The target was an anti-sigma factor antagonist from Eubacteriales.

Target sequence: MECEYQIKGTTLRIFLPQELDHHVSARLREEADLMVETHFIRTIIFDFSGTDWMDSSGIGVILGRYKNMKLSGGHVYAVHLNERMKKIFAMSGMEHLMEEE

Starting nanobody, numbered sequentially along the chain: QVQLQESGGGLVQPGGSLRLSCAASGSIISLLEVGWYRQPPGKQREWVATIMRGGGIYYADSVKGRFAISRDNAKNTVYLQMNDLKPEDTAVYYCNAEKGLSESWGQGTQVTVSS

This is the structural model for those sequences.
């Protein structure tokens, strides 16, 4: 299962797969970083509508994109989290990234 | 007001190791989200590693497996153990602490990896 990407203007929307594991996270990092570098992205939206599970690698890739975007004045949001994903975000200190659409 | 002081930078050969320290004052370190950032020559500052208040630890992919962040509450200090250093790790390394909306930066410590 792989991520799906949509770019509209300076916003990169990333549709995450059912499980955000080590393999998915490594590919996501490479692809997202390339898109940010080549398309002048100012906002990343992680869409969790299809996501039921993630491990520490998944948390790390989201947090890393947030920390780097913040340094350049950009933004990162997470949307459509189920209750399990919301709990993980809260325990990981990422609840401030959660937004409703 | 949280104040941060980095130390431990220096010149090291490729493959070598360094341990950076970030000593905090004005707050107890376990109440802070503490991270390391670096600014390579001629490039923008980039995130390296973070230790969360609850103890969760996260790394940038470029350093994962080579760097280790840790916290010593008794010394009110966060460390960055850097192993298997490469020329691309050359940068000024900054410590950052966050508590709610407040943010503090250290002055930085130079790490140079060169033959």
């Amino acid at each position: 299962m792989e991520c799906e990407y949509q770019i509209k203007g300076t916003t990169l929307r990333i549709f995450l797969p059912q499980e955000l594991d080590h393999h998915v996270s490594a590919r996501l990092r490479e692809e997202a970083d390339l898109m940010v570098e080549t398309h002048f992205i100012r906002t990343i939206i992680f869409d969790f509508s299809g996501t039921d599970w993630m491990d520490s690698s998944g948390i790390g890739v989201i947090l890393g994109r947030y920390k780097n975007m913040k340094l350049s004045g950009g933004h990162v949001y997470a949307v459509h989290l189920n209750e399990r994903m919301k709990k993980i975000f809260a325990m990981s200190g990422m609840e401030h990234l959660m937004e409703e659409e | 007001q949280v104040q941060l002081q980095e130390s431990g930078g220096g010149l090291v050969q490729p493959g070598g190791s360094l341990r950076l320290s970030c000593a905090a004052s004005g707050s107890i370190i376990s109440l802070l989200e503490v991270g390391w950032y670096r600014q390579p020559p001629g490039k923008q500052r980039e995130w390296v590693a973070t230790i969360m208040r609850g103890g969760g630890i996260y790394y940038a992919d470029s350093v994962k497996g080579r760097f280790a962040i840790s916290r010593d509450n008794a010394k009110n200090t966060v460390y960055l153990q850097m192993n298997d250093l490469k020329p691309e790790d050359t940068a000024v390394y900054y410590c950052n602490a966050e508590k709610g909306l407040s943010e503090s930066w250290g002055q930085g410590t130079q790490v140079t990896v060169s033959s």

All structures and binding effects here were computed, and none was measured.

## Variant 1: positions 52 and 101

Methionine 52 to phenylalanine was paired with leucine 101 to proline. The binder's Met52, in CDR2, had rested against the target's Leu63, while Leu101 in CDR3 had no persistent contact. Predicted affinity turned out lower than for the parent sequence, here the starting nanobody. No reliable pose emerged, so a rigid ring at 52 and a constrained CDR3 backbone were both possible causes.

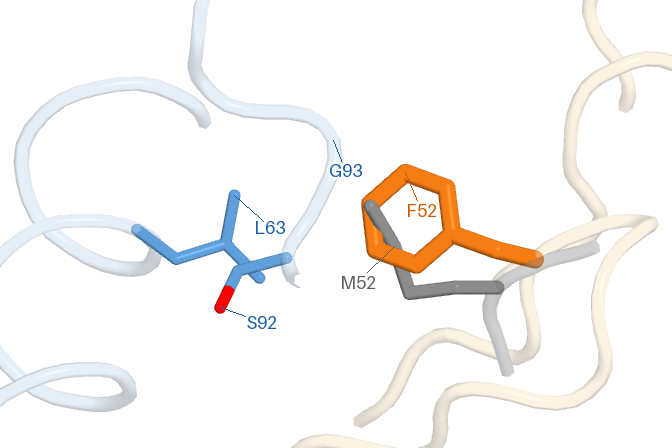
Methionine 52 to phenylalanine near target Leu63, Ser92 and Gly93, with old side chains gray, new ones orange and target residues blue. These views use one predicted model apiece and draw its polar contacts as dashes; some don't hold up in repeat predictions, and the text doesn't count them.

## Variant 2: positions 58 and 98

The replacements were tyrosine 58 to valine and glutamate 98 to aspartate. Tyr58 in CDR2 had covered the target's helical Ile59 and Leu63, and Glu98 in CDR3 had formed salt bridges with target Lys67 and Lys70. With these introduced, modelled binding weakened greatly. The complex could not be placed confidently. Valine may have been too small to cover the hydrophobic pair, though the shorter acid could also have contributed.

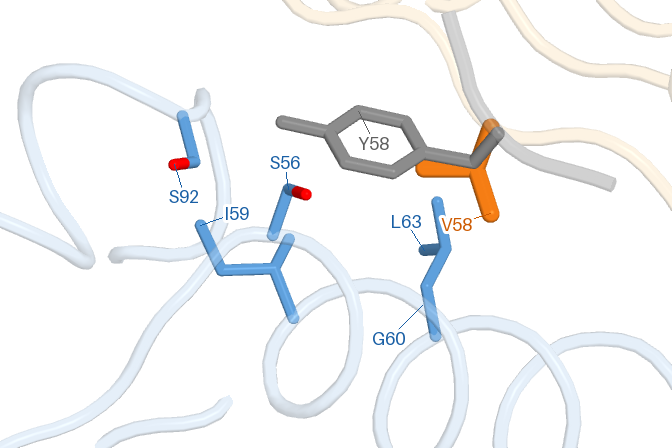
Tyrosine 58 to valine near target Ile59 and Leu63.

## Variant 3: positions 33 and 50

Glutamate 33 to alanine came with threonine 50 to glutamate. Glu33 in CDR1 had made a salt bridge with target Lys67, which Thr50 in CDR2 only grazed. Benchmarked against the parent sequence, the variant ranked far lower for predicted binding. Its pose was uncertain, but an acid at 50 apparently could not stand in for the one at 33.

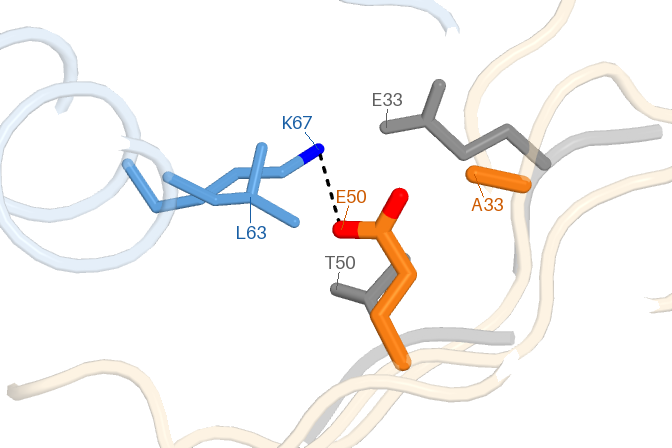
Threonine 50 to glutamate and glutamate 33 to alanine near target Leu63 and Lys67.

## Variant 4: positions 50 and 58

Threonine 50 to valine and tyrosine 58 to isoleucine altered the residues beside target Lys67 and the Ile59/Leu63 patch, respectively. Computed affinity came out much lower, with no dependable pose. Both replacements were hydrophobic, suggesting that greasiness alone did not make up for losing the tyrosine ring and the threonine hydroxyl.

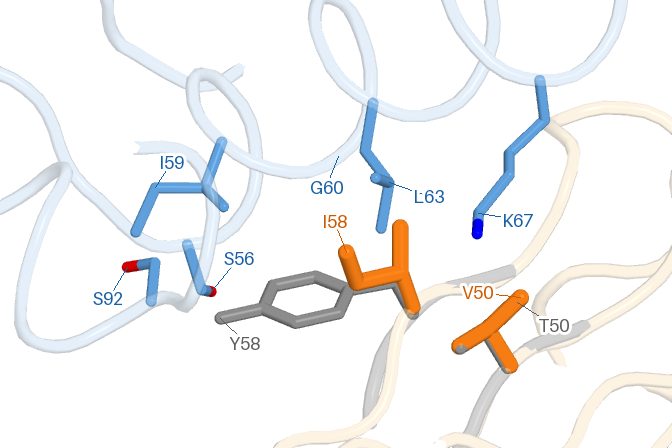
Tyrosine 58 to isoleucine and threonine 50 to valine, overlaid on the parent pose near target Ile59, Leu63 and Lys67.

## Variant 5: positions 33, 58 and 98

This variant combined glutamate 33 to valine, tyrosine 58 to asparagine and glutamate 98 to aspartate. The glutamates had both paired with target Lys67, Glu98 also reaching Lys70, and the tyrosine had lain over Ile59 and Leu63. Once these were introduced, predicted binding fell sharply. The binder's placement was unresolved, plausibly because charge pairing and hydrophobic cover were disturbed together.

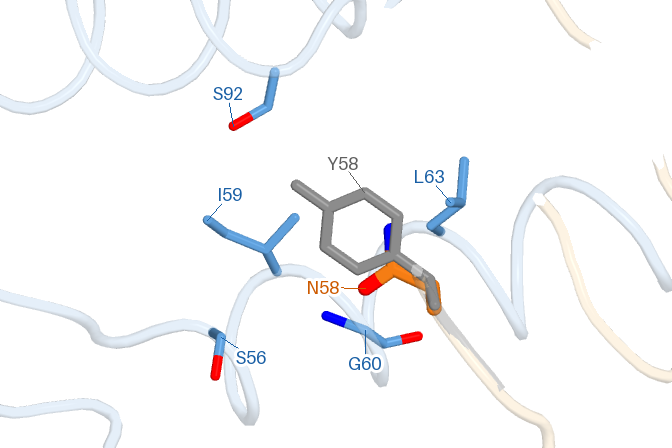
Tyrosine 58 to asparagine, overlaid on the parent pose near target Ile59 and Leu63.

## Variant 6: positions 50 and 58

Threonine 50 to arginine, at the edge of target Lys67, accompanied tyrosine 58 to isoleucine, over target Ile59 and Leu63. Against the parent sequence, the variant ranked far lower for modelled binding and lacked a trustworthy pose. Arginine might have repelled the lysine, but Ile58 had also appeared in variant 4, so repulsion was not necessarily the cause.

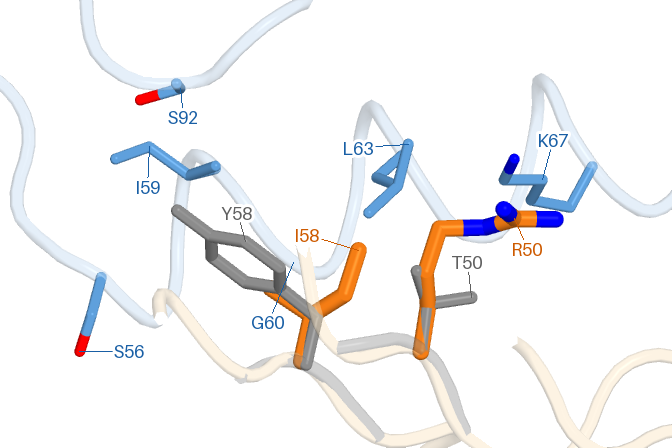
Tyrosine 58 to isoleucine and threonine 50 to arginine, overlaid on the parent pose near target Ile59, Leu63 and Lys67.

## Variant 7: positions 50, 58 and 103

The replacements were threonine 50 to aspartate, tyrosine 58 to lysine and glutamate 103 to aspartate. The old residues had, respectively, brushed target Lys67, covered Ile59 and Leu63, and formed a salt bridge from CDR3 to Lys70. Predicted affinity turned out far lower. No clear arrangement was found, although a charge over the hydrophobic patch was one likely liability.

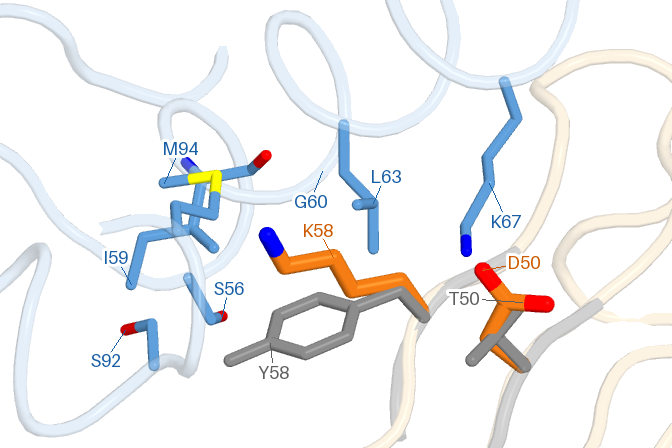
Tyrosine 58 to lysine and threonine 50 to aspartate, overlaid on the parent pose near target Ile59, Leu63 and Lys67.

## Variant 8: positions 54 and 56

Glycine 54 to asparagine and glycine 56 to alanine changed two CDR2 residues that had no lasting target contact. With both introduced, predicted binding improved, and this variant became the parent sequence.

Asn54 formed a hydrogen bond to the backbone of target Met91, and the binder's Thr50 settled against Lys67. Ala56 made no steady contact. The new bond probably helped anchor CDR2, though replacing two flexible glycines may also have stiffened the loop.

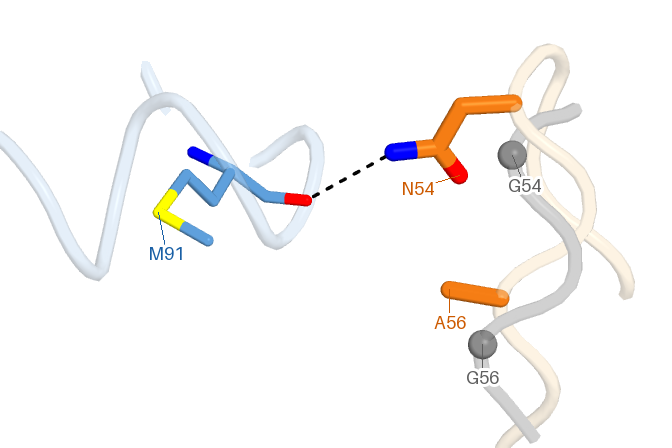
Glycine 54 to asparagine and glycine 56 to alanine near target Met91.

## Variant 9: positions 33 and 52

Glutamate 33 to tyrosine was combined with methionine 52 to leucine, at residues that had engaged target Lys67 and Leu63, respectively. Benchmarked against the new parent sequence, the variant ranked much lower for computed binding. Its pose remained doubtful. Losing the charge at 33 seemed the more drastic change, but branched leucine might also have fitted less well than flexible methionine.

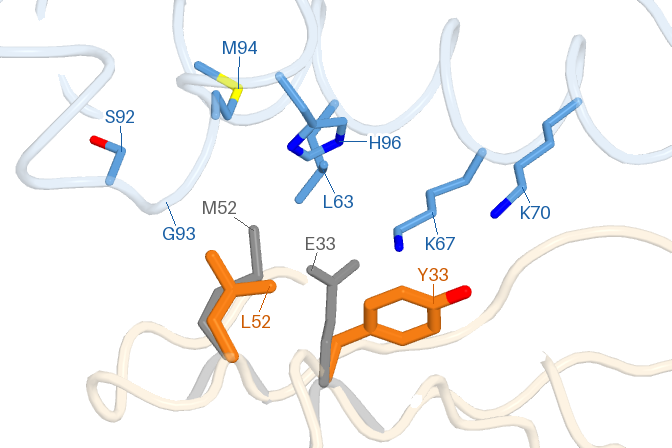
Methionine 52 to leucine and glutamate 33 to tyrosine, overlaid on the parent pose near target Leu63, Lys67 and Lys70.

## Variant 10: positions 50, 54 and 58

CDR2 received threonine 50 to tyrosine, asparagine 54 to valine and tyrosine 58 to histidine. The old residues had contacted the target at Lys67, the Met91 backbone and Ile59/Leu63, respectively. Modelled affinity turned out far lower, without a credible pose. Valine's side chain could not hydrogen-bond, and crowding at 50 or a smaller, more polar ring at 58 may have added to the loss.

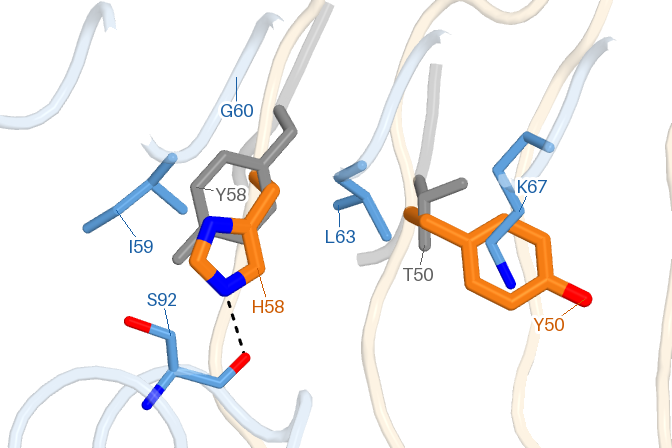
Tyrosine 58 to histidine and threonine 50 to tyrosine near target Ile59, Leu63 and Lys67.

## Variant 11: positions 33 and 98

Glutamate 33 to aspartate and glutamate 98 to glutamine changed both salt-bridge partners of target Lys67, the second of which also paired with Lys70. When these were introduced, predicted binding weakened. The nanobody adopted a different pose, with both new residues against target His75 and Asp33 hydrogen-bonded to it. Shortening one acid and neutralizing the other probably loosened the hold on the lysines.

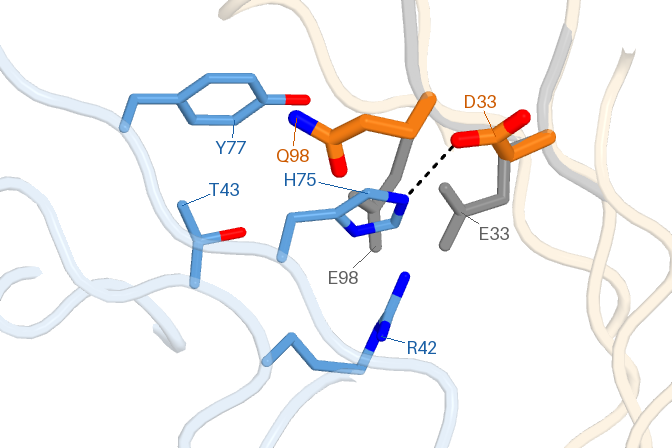
Glutamate 98 to glutamine and glutamate 33 to aspartate near target His75 and Tyr77, with the old binder overlaid on the new pose.

## Variant 12: positions 32, 34 and 98

Leucine 32 to aspartate and valine 34 to methionine, both in CDR1, joined glutamate 98 to aspartate. Neither CDR1 residue had touched the target consistently, while Glu98 had bridged target Lys67 and Lys70. Against the parent sequence, the variant ranked far higher for predicted binding and took its place.

Asp32 lay against target His96, Met34 made no steady contact, and Asp98 paired with Lys70 alone. The binder's Glu33 gained a salt bridge to Lys70 and both packing and a hydrogen bond with Tyr66. Binder Trp47 lost its contacts with Gly64 and Asn68, and Met52 left Leu63.

The nanobody seemed to have reseated around a richer polar network at Glu33. No single replacement could be credited, and Asp98 had also been present in the much weaker predictions for variants 2 and 5.

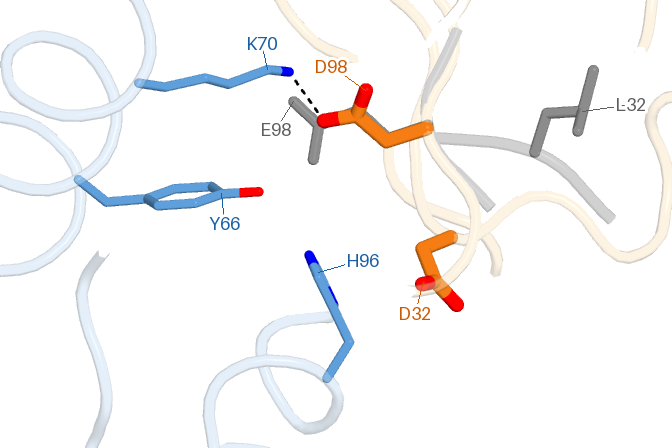
Glutamate 98 to aspartate and leucine 32 to aspartate near target Tyr66, Lys70 and His96, with the old binder overlaid on the new pose.

## Variant 13: positions 29, 56 and 103

The replacements were isoleucine 29 to serine, alanine 56 to aspartate and glutamate 103 to serine. Ile29 in CDR1 had no regular contact, Ala56 had skimmed target Met91, Ser92 and Gly93, and Glu103 had paired with Lys70. Computed affinity turned out much lower, and the pose was indeterminate. Removing a lysine partner or placing charge close to the target backbone could each have been costly.

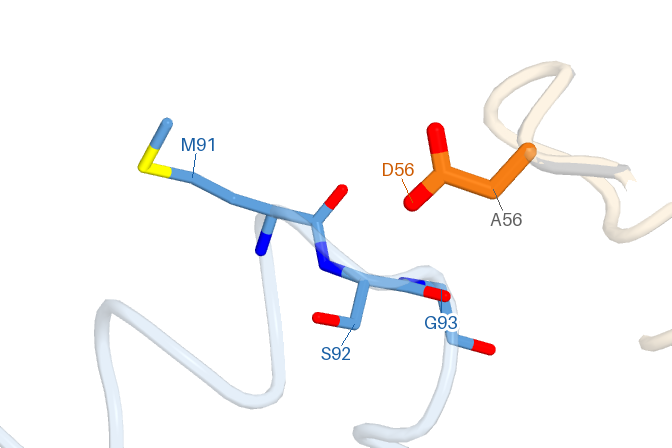
Alanine 56 to aspartate, overlaid on the parent pose near target Met91, Ser92 and Gly93.

## Variant 14: positions 33, 98 and 103

Glutamate 33 to asparagine came with aspartate 98 to glutamate and glutamate 103 to serine. All three acids had paired with target Lys70, and Glu33 had also engaged Lys67, Tyr66 and His96. With these replacements, modelled binding weakened greatly.

The pose shifted. Asn33 only hydrogen-bonded to Lys67, Ser103 scarcely reached Lys70, and binder Asp32 left His96. Glu98 bridged both lysines, but apparently could not compensate for two lost charges.

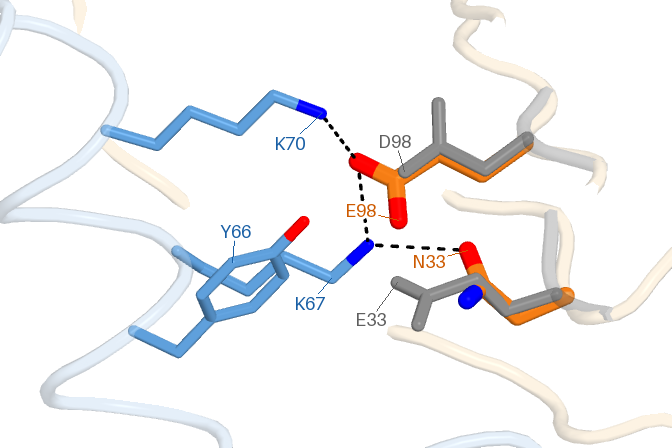
Glutamate 33 to asparagine and aspartate 98 to glutamate near target Tyr66, Lys67 and Lys70, with the old binder overlaid on the new pose.

## Variant 15: positions 58 and 96

Tyrosine 58 to asparagine was paired with asparagine 96 to glycine. Tyr58 had covered target Ile59 and Leu63 and hydrogen-bonded to the Ser92 backbone, while the binder's Asn96 in CDR3 had hydrogen-bonded to Lys70. Benchmarked against the parent sequence, the variant ranked far lower for predicted binding.

Asn58 kept Leu63 and Ser92 but lost Ile59, and Gly96 had no stable contact. The pose shifted, separating binder Asp32 from His96 and Glu33 from Tyr66. The two smaller residues probably gave too little support to the parent's seating.

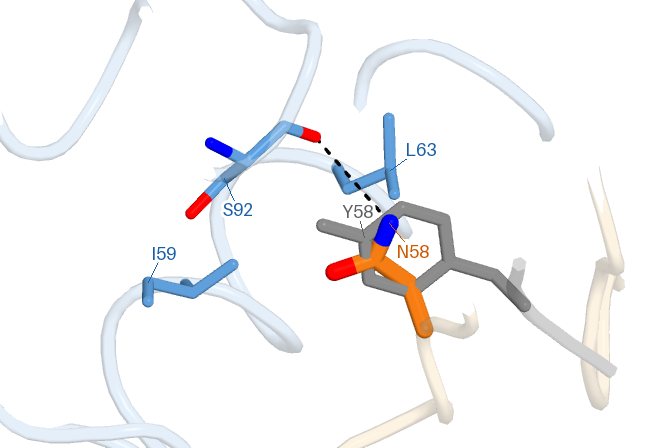
Tyrosine 58 to asparagine near target Ile59, Leu63 and Ser92.

## Variant 16: positions 33, 54 and 58

This variant carried glutamate 33 to leucine, asparagine 54 to aspartate and tyrosine 58 to phenylalanine. Glu33 had tied together target Tyr66, Lys67, Lys70 and His96. Asn54 had bonded to the Ala90 and Met91 backbone, and Tyr58 had contacted Ile59, Leu63 and Ser92. Predicted affinity turned out far lower.

In a different pose, Leu33 met target Trp53 and Met91, and Phe58 met Ile59, Met91 and Ser92. Asp54 bonded to target Ser56 but sat near the like-charged Asp55. The new hydrophobic contacts seemed a poor exchange for the polar network.

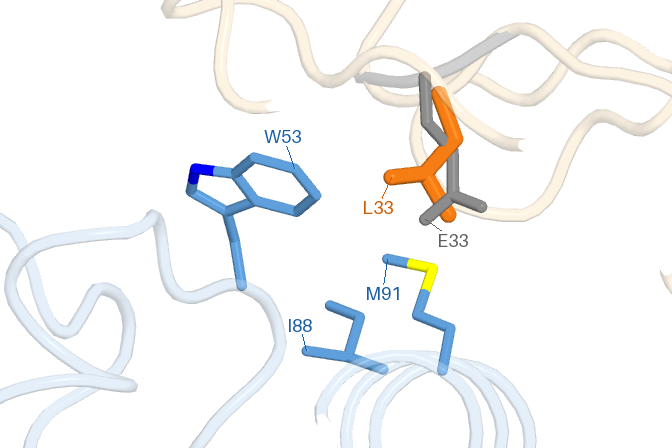
Glutamate 33 to leucine near target Trp53, Ile88 and Met91, with the old binder overlaid on the new pose.

## Variant 17: positions 33, 58 and 98

The replacements were glutamate 33 to aspartate, tyrosine 58 to phenylalanine and aspartate 98 to glutamate. The old residues had contacted the target at Tyr66, His96 and both lysines; at Ile59, Leu63 and Ser92; and at Lys70, respectively. Once these were introduced, computed binding weakened.

The pose shifted, leaving Asp33 with only Lys67 while Glu98 took up Tyr66 and both lysines. Phe58 covered Ile59, Gly60 and Leu63 but lacked the Ser92 bond, and binder Asp32 lost His96. Preserving charge and aromaticity perhaps limited the damage, but side-chain length and the hydroxyl may also have mattered.

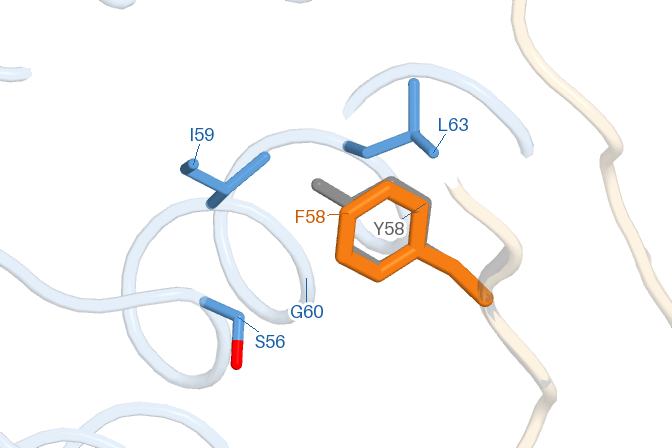
Tyrosine 58 to phenylalanine near target Ile59, Gly60 and Leu63, with the old binder overlaid on the new pose.

## Variant 18: positions 33 and 98

Glutamate 33 to methionine and aspartate 98 to tyrosine replaced two partners of target Lys70, the first of which also held Lys67, Tyr66 and His96. Against the parent sequence, the variant ranked much lower for predicted binding. No convincing pose was obtained, probably because neither neutral side chain could balance the lysines' charge.

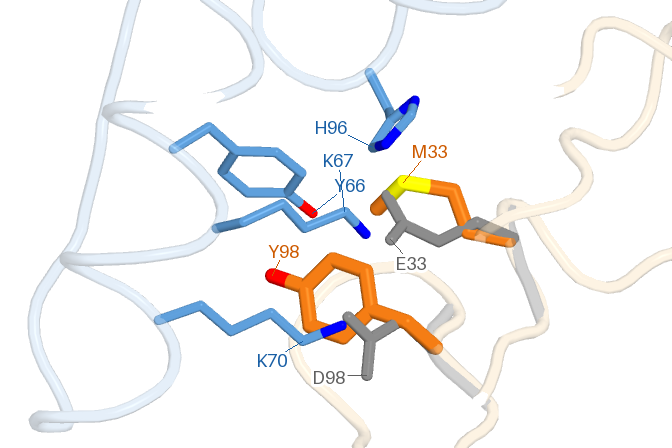
Glutamate 33 to methionine and aspartate 98 to tyrosine, overlaid on the parent pose near target Tyr66, Lys67, Lys70 and His96.

## The resulting design

Variant 12 was the best overall, carrying Asp32, Met34, Asn54, Ala56 and Asp98. Its predicted binding was far better than the starting nanobody's, and its interface was modelled with confidence.

Final sequence: QVQLQESGGGLVQPGGSLRLSCAASGSIISLDEMGWYRQPPGKQREWVATIMRNGAIYYADSVKGRFAISRDNAKNTVYLQMNDLKPEDTAVYYCNADKGLSESWGQGTQVTVSS

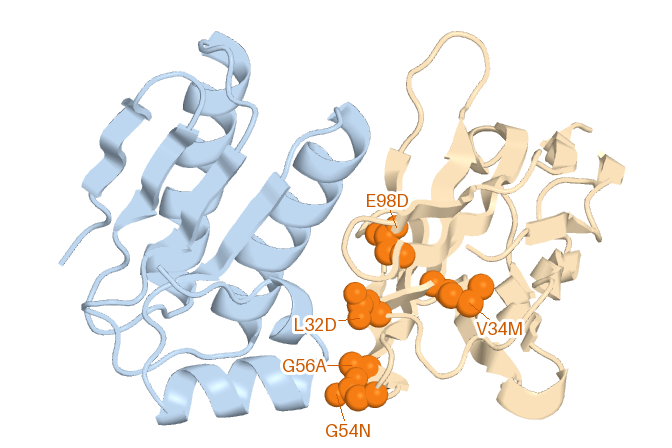
The final complex, with the target pale blue, the binder pale orange and side chains that differ from the start as orange spheres.

## What the predictions favored

The predictions favored acids facing the target's helical Lys67 and Lys70. The binder's Glu33 reached both, along with Tyr66 and His96, while Asp98 and Glu103 paired with Lys70. Small polar residues completed the network, binder Thr50 bonding to Lys67 and binder Asn96 to Lys70.

The hydrophobic surface was matched by binder Tyr58 over Ile59 and Leu63, framework Trp47 over Leu63 and Lys67, and framework Tyr37 and Arg45 against Leu71. Those framework residues were never varied. Along the target's Ala90 to His96 stretch, the models favored side chains able to hydrogen-bond to backbone at binder positions 54 and 58, with Met52 against Gly93 and His96, and Asp32 against His96.

The changes to avoid were removing acids near the lysines and replacing Glu33, Thr50 or Tyr58, since every variant that did so had weaker predicted binding. Replacements always came in groups, however, so these preferences remained inferences. Both predicted gains kept those three residues and included changes at loop positions that had previously made no steady contact.